# A helical minibinder against Pseudomonas aspartate carbamoyltransferase

Target sequence, possibly a single domain of the protein: MPFSLAATTHVFTKTAEGGIQQVVAKQPADAAQVQWVRQHLQDIRERFLKGDFSGPAHIHGQDMPGLADLKAAKPGQMAITYKDIEGGAELAFKTSDPALVAALHQWFDAQLSDHGKDAMEGDAHHSEMMNK

Starting binder, 78 residues: SMSEAEIEEAIEELISIYKRGQRELFFKRLRRLRRRAKRSGSYNDVLNIAMRRHDEAKEAGDEEATEALREILQIFLQ

Predicted complex (target, then binder):
């Protein structure tokens, strides 16, 4: 079986002030998998707010495009909020710095490439539909 | 496909590597397990067994095993 059997689906939505990452368990009726997705995104948020972007590097084995600029952000330049969504969780990234927005978008594009069919690009209207 | 015993053995080896502080080796072997699990159709089996083992480690107060299993689960949830 190809890698399409990954446990989650990712949606990356670019916004004018940043972006939204949504992760949904492919078996959303499995409460344990949903809870682990939610814990995963909470952990990512905490690490990113401390400037720790090592998680993506461990998964892919090297730095991704845009990540160096995100690592260079000063404390408070990027707001990252978490919320539960149906079957998973969401991180919302917001900044007033256009260079950081561009870096985040580059990083989202790299994630879309790396995840293949387990990820998709969203828009603001699509993202609202997944926030139930 | 990987048997439950093979999966359990791989996970315990990863925990042991983590406890020895060999973080680079841990992630290298973890990525290998992920690839093997995908190839063999055992991805969801590894995920479920790792979740169960995490609960056991947490109940036993084994903090280092709990940390290792969190890293394992994070890679399998990507």
């Amino acid at each position: 079986m190809p890698f399409s059997l990954a446990a989650t689906t990712h949606v990356f939505t670019k916004t004018a002030e940043g972006g939204i990452q949504q992760v949904v368990a492919k078996q959303p009726a499995d409460a344990a998998q949903v809870q682990w997705v939610r814990q995963h995104l909470q952990d990512i948020r905490e690490r990113f707010l401390k400037g720790d972007f090592s998680g993506p590097a461990h998964i892919h084995g090297q730095d991704m495009p845009g990540l160096a600029d995100l690592k260079a952000a000063k404390p408070g330049q990027m707001a990252i909020t978490y919320k539960d969504i149906e079957g998973g969780a969401e991180l919302a990234f917001k900044t007033s710095d256009p260079a950081l927005v561009a870096a985040l978008h580059q990083w989202f594009d790299a994630q879309l490439s790396d995840h293949g069919k387990d990820a998709m690009e969203g828009d603001a209207h699509h993202s609202e539909m997944m926030n139930k | 496909s990987m048997s439950e015993a093979e999966i359990e053995e791989a996970i315990e080896e990863l925990i042991s590597i983590y406890k020895r502080g060999q973080r680079e080796l841990f992630f290298k072997r973890l990525r290998r397990l992920r690839r093997r699990a995908k190839r063999s159709g055992s991805y969801n089996d590894v995920l479920n067994i790792a979740m169960r083992r995490h609960d056991e480690a947490k109940e036993a107060g084994d903090e280092e095993a709990t940390e290792a299993l969190r890293e394992i689960l994070q890679i399998f949830l990507q």

The site centred on a target helix bearing Gln33, Trp36, His40 and Asp43. It also took in a helical patch at His58 and Ile59, and the N-terminal loop and strand from Leu5 to His10. The binder faced these with its helices 2, 3 and 4.

All structures here were computed, and every gain, loss or neutral result was an estimate rather than a measurement. Each step was compared with the parent sequence, meaning the best design up to that point.

## The binder's helices 2 and 3

The first step changed binder Met51 to Trp, and predicted affinity fell. In helix 3, the methionine had rested against target Ala32, Gln33 and Trp36. The variant could not be placed reliably on the target, so its contacts were unknown. A rigid indole may have fitted poorly where a flexible chain had followed the surface. The parent was kept.

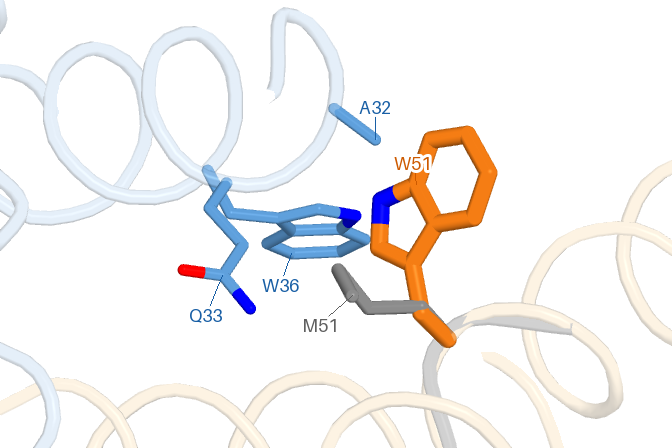
Binder Met51 to Trp, laid onto the parent's pose by target Ala32, Gln33 and Trp36, with the old side chain gray, the new one orange and target residues blue. In every panel, a dashed line is a polar contact in that particular model; the text goes by what most predictions agree on, which may be fewer bonds.

Changing binder Phe27 to Gln gave a design expected to be a weaker binder. The phenyl ring, in helix 2, had packed against target His58. The variant's pose was uncertain, but a polar amide was plausibly a poor substitute for a broad ring against the histidine. Phe27 stayed.

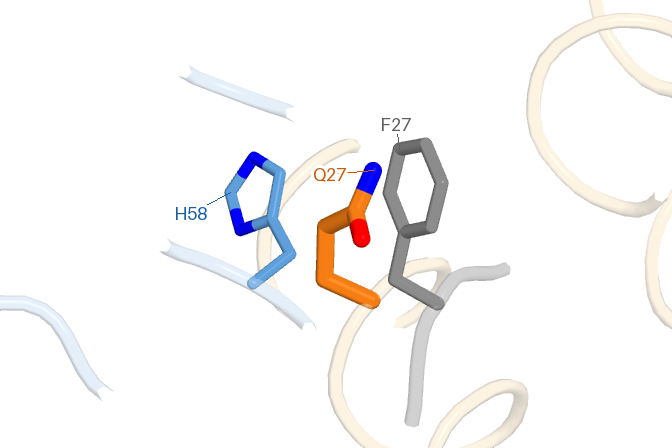
Binder Phe27 to Gln, with target His58.

With binder Arg39 changed to Glu, predicted binding was essentially unchanged. This helix 2 arginine had no lasting contact with the target, which may explain why reversing its charge mattered little. The variant lacked a dependable pose, leaving that reading tentative, and it was not adopted.

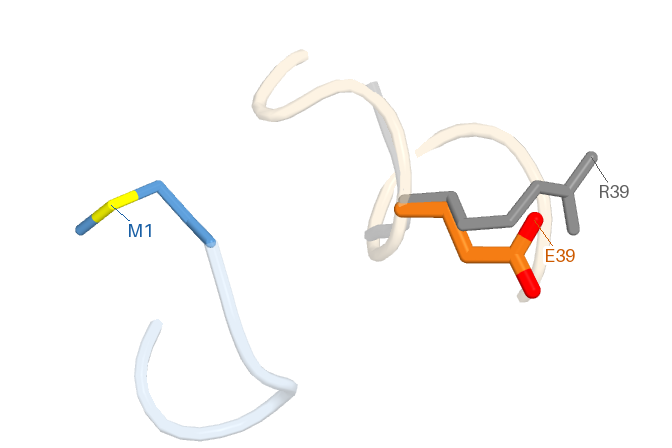
Binder Arg39 to Glu, laid onto the parent's pose, with target Met1.

## Target Ile59 and the N-terminal loop

Binder Ile75 to Ala was predicted to bind more tightly. Both side chains, in helix 4, packed against target Ile59, and with alanine present, binder Arg34 reached Ile59 as well. The methyl group may have preserved the nonpolar contact while letting helix 2 settle closer. This variant became the parent sequence.

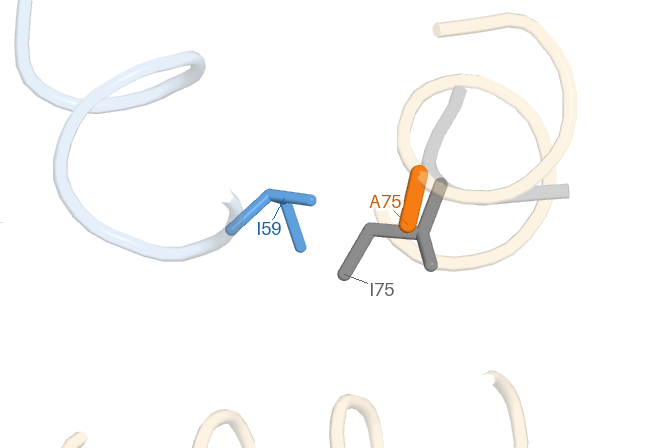
Binder Ile75 to Ala, with target Ile59.

Next, binder Leu47 was changed to Ile, and predicted binding was reduced. The leucine, in helix 3, had lain against target Gln33, and no trustworthy pose emerged for the variant. The two residues are the same size, but isoleucine branches nearer the backbone and is less favorable in helices, so shape may have mattered more than hydrophobicity. Leu47 was retained.

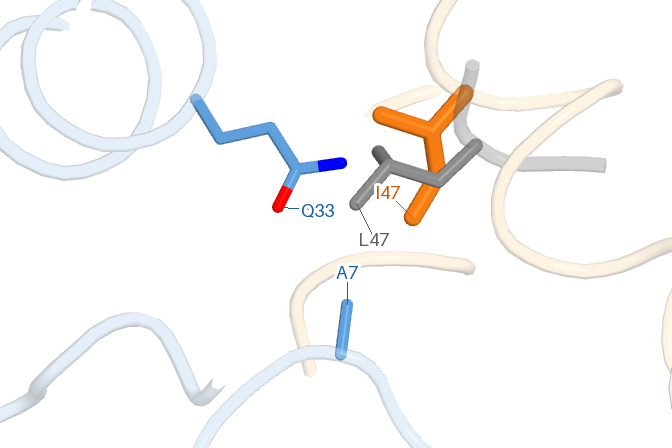
Binder Leu47 to Ile, with target Ala7 and Gln33.

Binder Lys38 to Arg left predicted affinity about where it was. The lysine, in helix 2, had only grazed target Phe3, whereas the arginine formed a salt bridge with target Asp118. Exposed ion pairs compete with water, which could explain why this one added so little. The parent was unchanged.

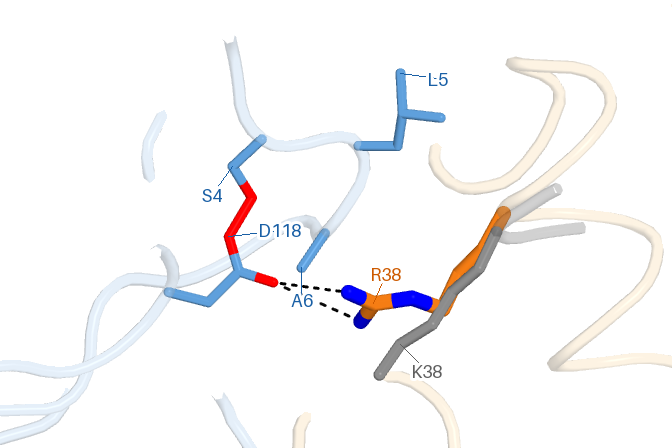
Binder Lys38 to Arg, with target Ser4, Leu5, Ala6 and Asp118.

When binder Tyr43 was changed to Ala, predicted affinity rose sharply. The tyrosine, in helix 3, had spread across target Leu5, Ala6 and Ala7, while alanine touched only Ala6. Elsewhere, binder Lys38 gained a salt bridge to target Asp118, and binder Asn48 a hydrogen bond to target Gln27. The ring may have been propping the two proteins apart despite its wider contact. Ala43 was carried forward.

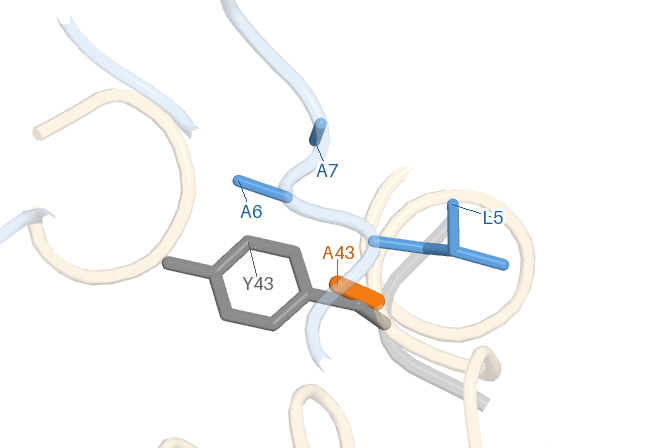
Binder Tyr43 to Ala, with target Leu5, Ala6 and Ala7.

## Along the target's Trp36 helix

The following step combined binder Leu47 to Phe with Leu77 to Tyr, and the design was expected to be a much weaker binder. Leu47 had contacted target Ala7 and Gln33. Leu77, in helix 4, had nestled among target Trp36, Val37 and His40, with its backbone hydrogen-bonded to target Thr8. The variant had no reliable pose. Either ring might have overfilled a space suited to leucine, but their effects could not be separated. Neither was kept.

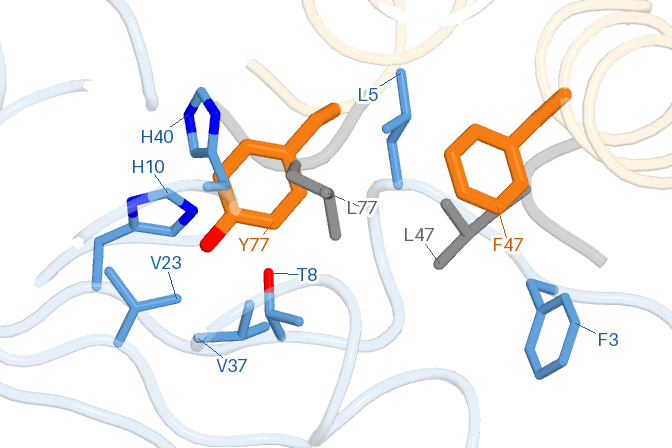
Binder Leu77 to Tyr and Leu47 to Phe, with target Phe3, Leu5, Thr8, His10, Val23, Val37 and His40.

Binder Met51 to Ser, together with Leu77 to Thr, was predicted to bind far more weakly. Both original side chains had packed against target Trp36 and its neighbors, and the variant's placement was uncertain. Short hydroxyl-bearing residues probably left this surface poorly covered, though neither change could be blamed alone. Taken with the earlier steps, this suggested that both positions preferred medium-sized nonpolar chains. The parent stood.

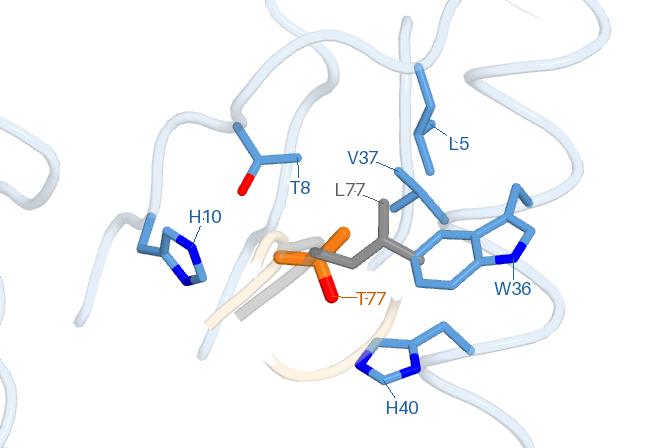
Binder Leu77 to Thr, with target Leu5, Thr8, His10, Trp36, Val37 and His40.

Predicted affinity fell when binder Ala43 was changed to Asp. The aspartate still touched target Ala6, but brought a negative charge close to target Asp118. Binder Leu30 gained contact with target Ile59, and the backbone hydrogen bond of binder Leu77 moved from target Thr8 to His10. Charge repulsion was a likely cause of the loss, so this position appeared to need a residue that was neutral as well as small. Ala43 remained.

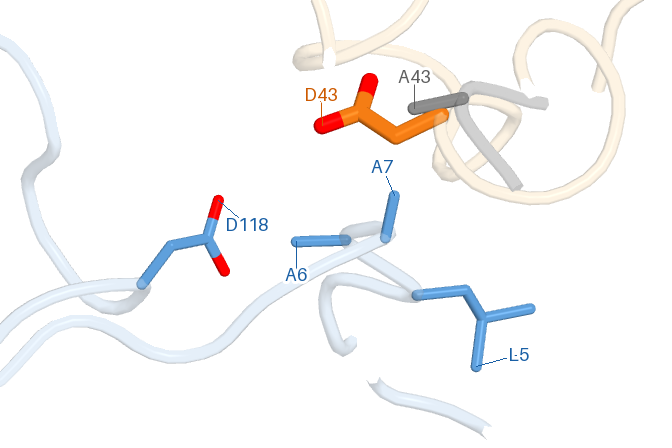
Binder Ala43 to Asp, with target Leu5, Ala6, Ala7 and Asp118.

Binder Ser40 to Asn and Leu73 to Phe were made together, and predicted binding was greatly reduced. Position 40, in helix 2, held no steady contact in either form, while position 73, in helix 4, packed against target Trp36 in both. Binder Arg31 gained packing on target His58, and binder Arg34 a salt bridge to target Asp114. However, binder Ala43 left target Ala6, and binder Asn44 lost its hydrogen bonds to target Gln27 and Gln33. The larger ring may have levered helix 3 away, although an effect of Asn40 could not be excluded. Both changes were dropped.

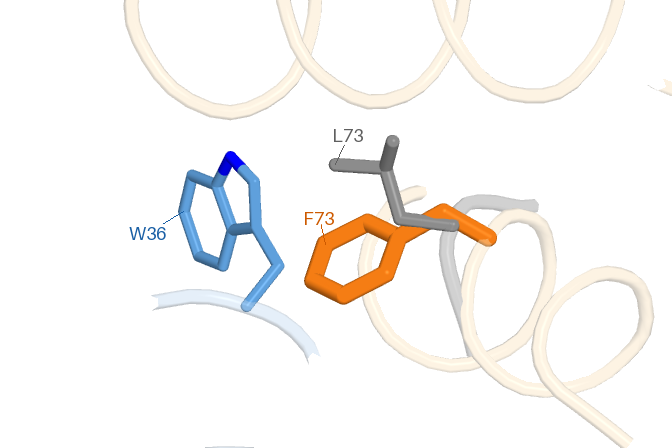
Binder Leu73 to Phe, with target Trp36.

## The binder's outer surface and helix 4

Binder Leu25 to Glu made no appreciable difference to predicted binding. Neither side chain at this helix 2 position engaged the target consistently, which probably explained why a new charge was tolerated. The parent kept its leucine.

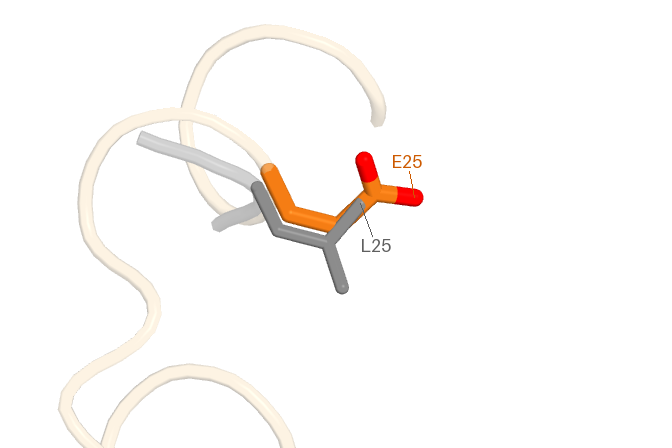
Binder Leu25 to Glu, with no target residue close enough to be drawn.

With binder Leu73 changed to Ile and Gln74 to Tyr, predicted binding was improved. Ile73 kept the contact with target Trp36. In the parent, Gln74 had packed only against target His40, whereas the tyrosine lay across target Trp36, His40 and Asp43 and hydrogen-bonded to Asp43. Binder Arg70 gained packing on target Trp36, and binder Leu77 on target Thr8. In exchange, binder Ala43, Leu47 and Asn48 lost their respective contacts with target Ala6, Ala7 and Gln27. A ring with a polar tip plausibly suited this partly aromatic, partly acidic surface, but the gain could be assigned only to the pair. Both entered the parent sequence.

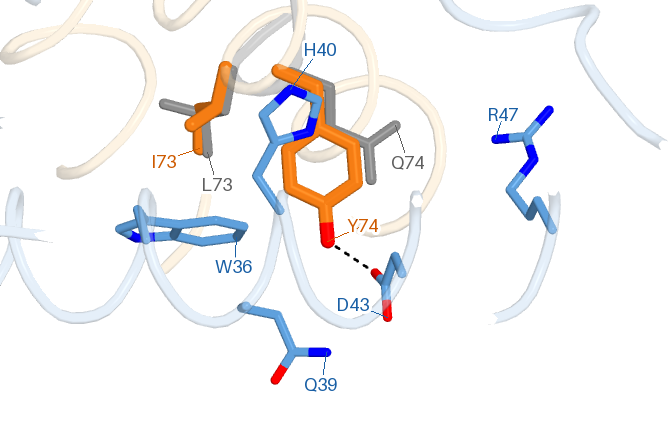
Binder Gln74 to Tyr and Leu73 to Ile, with target Trp36, Gln39, His40, Asp43 and Arg47.

## Around target His58 and Ile59

Binder Arg34 to Lys, combined with Leu47 to Gly, caused a steep fall in predicted affinity. Arg34, in helix 2, had packed against target Ile59, which the lysine merely brushed. Gly47 lost the leucine's contact with target Gln33 and only skimmed target Leu5. The whole binder shifted. Its Asn44 and Asn48 lost their hydrogen bonds to target Gln33, and its Met51 left target Ala32. New contacts formed from binder Arg31, Met51 and Tyr74 to target Gly61, Phe3 and Gln39, respectively. Glycine removes packing and loosens helices, making it a plausible cause, but Lys34 may have contributed. The variant was set aside.

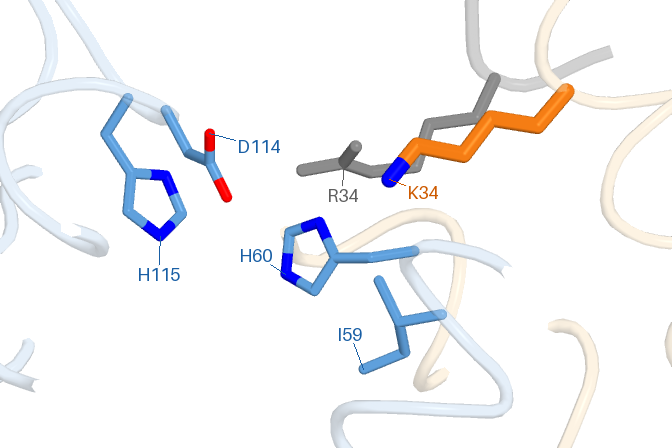
Binder Arg34 to Lys, with target Ile59, His60, Asp114 and His115.

The pairing of binder Phe27 to Thr with Glu71 to Gln was predicted to bind more weakly. Threonine still touched target His58, though it had less surface to offer than the ring. Glu71, in helix 4, had been in marginal contact with target Arg47, and the glutamine had no steady partner. Binder Ala43 regained target Ala6, but binder Tyr74 lost its hydrogen bond to target Asp43, and binder Arg70 came close to the like charge of target Arg47. Losing the ring, the negative charge or both could have accounted for the result. The parent was retained.

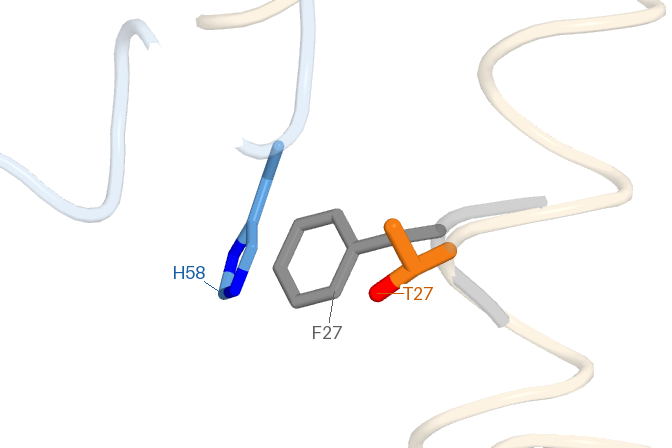
Binder Phe27 to Thr, with target His58.

Binder Phe27 to Trp, made alongside Phe76 to Leu, was expected to give a stronger binder. The indole kept the contact with target His58 and extended it to Ile59. Position 76, in helix 4, only grazed target Ala7 before and after, while binder Lys38 and Ala43 gained packing on target Ala6. A benefit from the broader ring would agree with the earlier glutamine and threonine variants, although Trp27 was never tested alone. Both changes were kept.

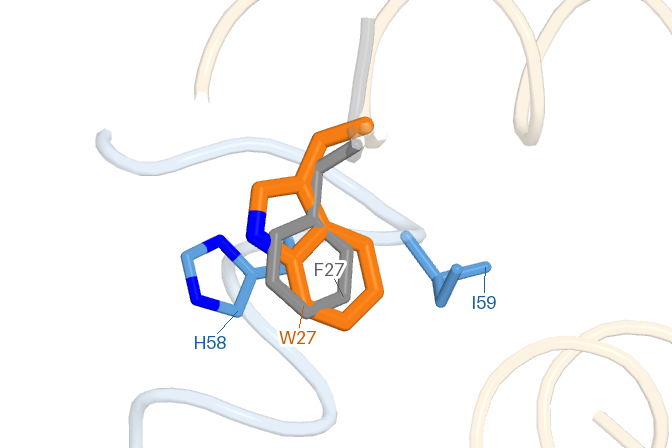
Binder Phe27 to Trp, with target His58 and Ile59.

## The whole interface

The best design overall was this sequence: SMSEAEIEEAIEELISIYKRGQRELFWKRLRRLRRRAKRSGSANDVLNIAMRRHDEAKEAGDEEATEALREIIYALLQ

It carried six changes: Phe27 to Trp, Tyr43 to Ala, Leu73 to Ile, Gln74 to Tyr, Ile75 to Ala and Phe76 to Leu. It was predicted to bind much more tightly than the starting design, and its interface was modelled with confidence.

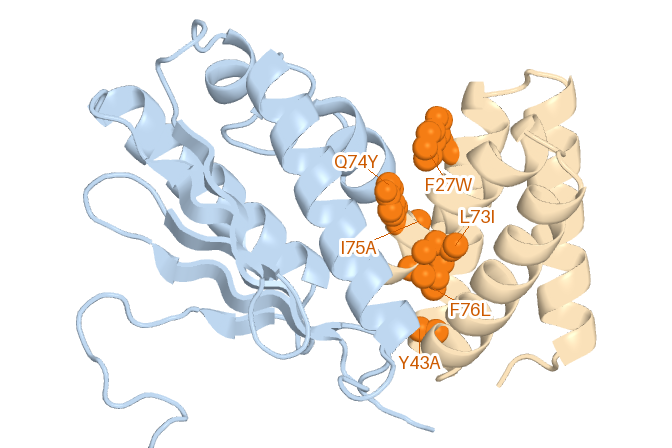
The final complex, with the target pale blue, the binder pale orange and side chains that differ from the start shown as orange spheres.

The predictions favored broad, largely nonpolar coverage of target Trp36. Binder Met51, His54, Arg70, Ile73, Tyr74 and Leu77 surrounded it in the final model. Medium-sized nonpolar chains were preferred at binder positions 51, 73 and 77, with Leu77 also hydrogen-bonding through its backbone to target Thr8 and His10. Binder position 74 accommodated a tyrosine reaching to target His40 and Asp43.

At target Gln33, the favored arrangement was binder Leu47 packed between hydrogen bonds from Asn44 and Asn48. At target His58 and Ile59, it was a large aromatic at binder position 27 and a small alanine at 75, supported by binder Arg31, Arg34 and Gln78. Beside the target's N-terminal loop, the predictions favored a small, neutral residue at binder position 43.

They argued against bulk or negative charge at binder position 43, polar replacements for the ring at 27, and reshaping Leu47 or Met51. Designs with a ring at 73, or with tyrosine or threonine at 77, also had much lower predicted affinity, though each carried a second change. The substitutions tried at binder positions 25, 38 and 39 offered no clear predicted benefit.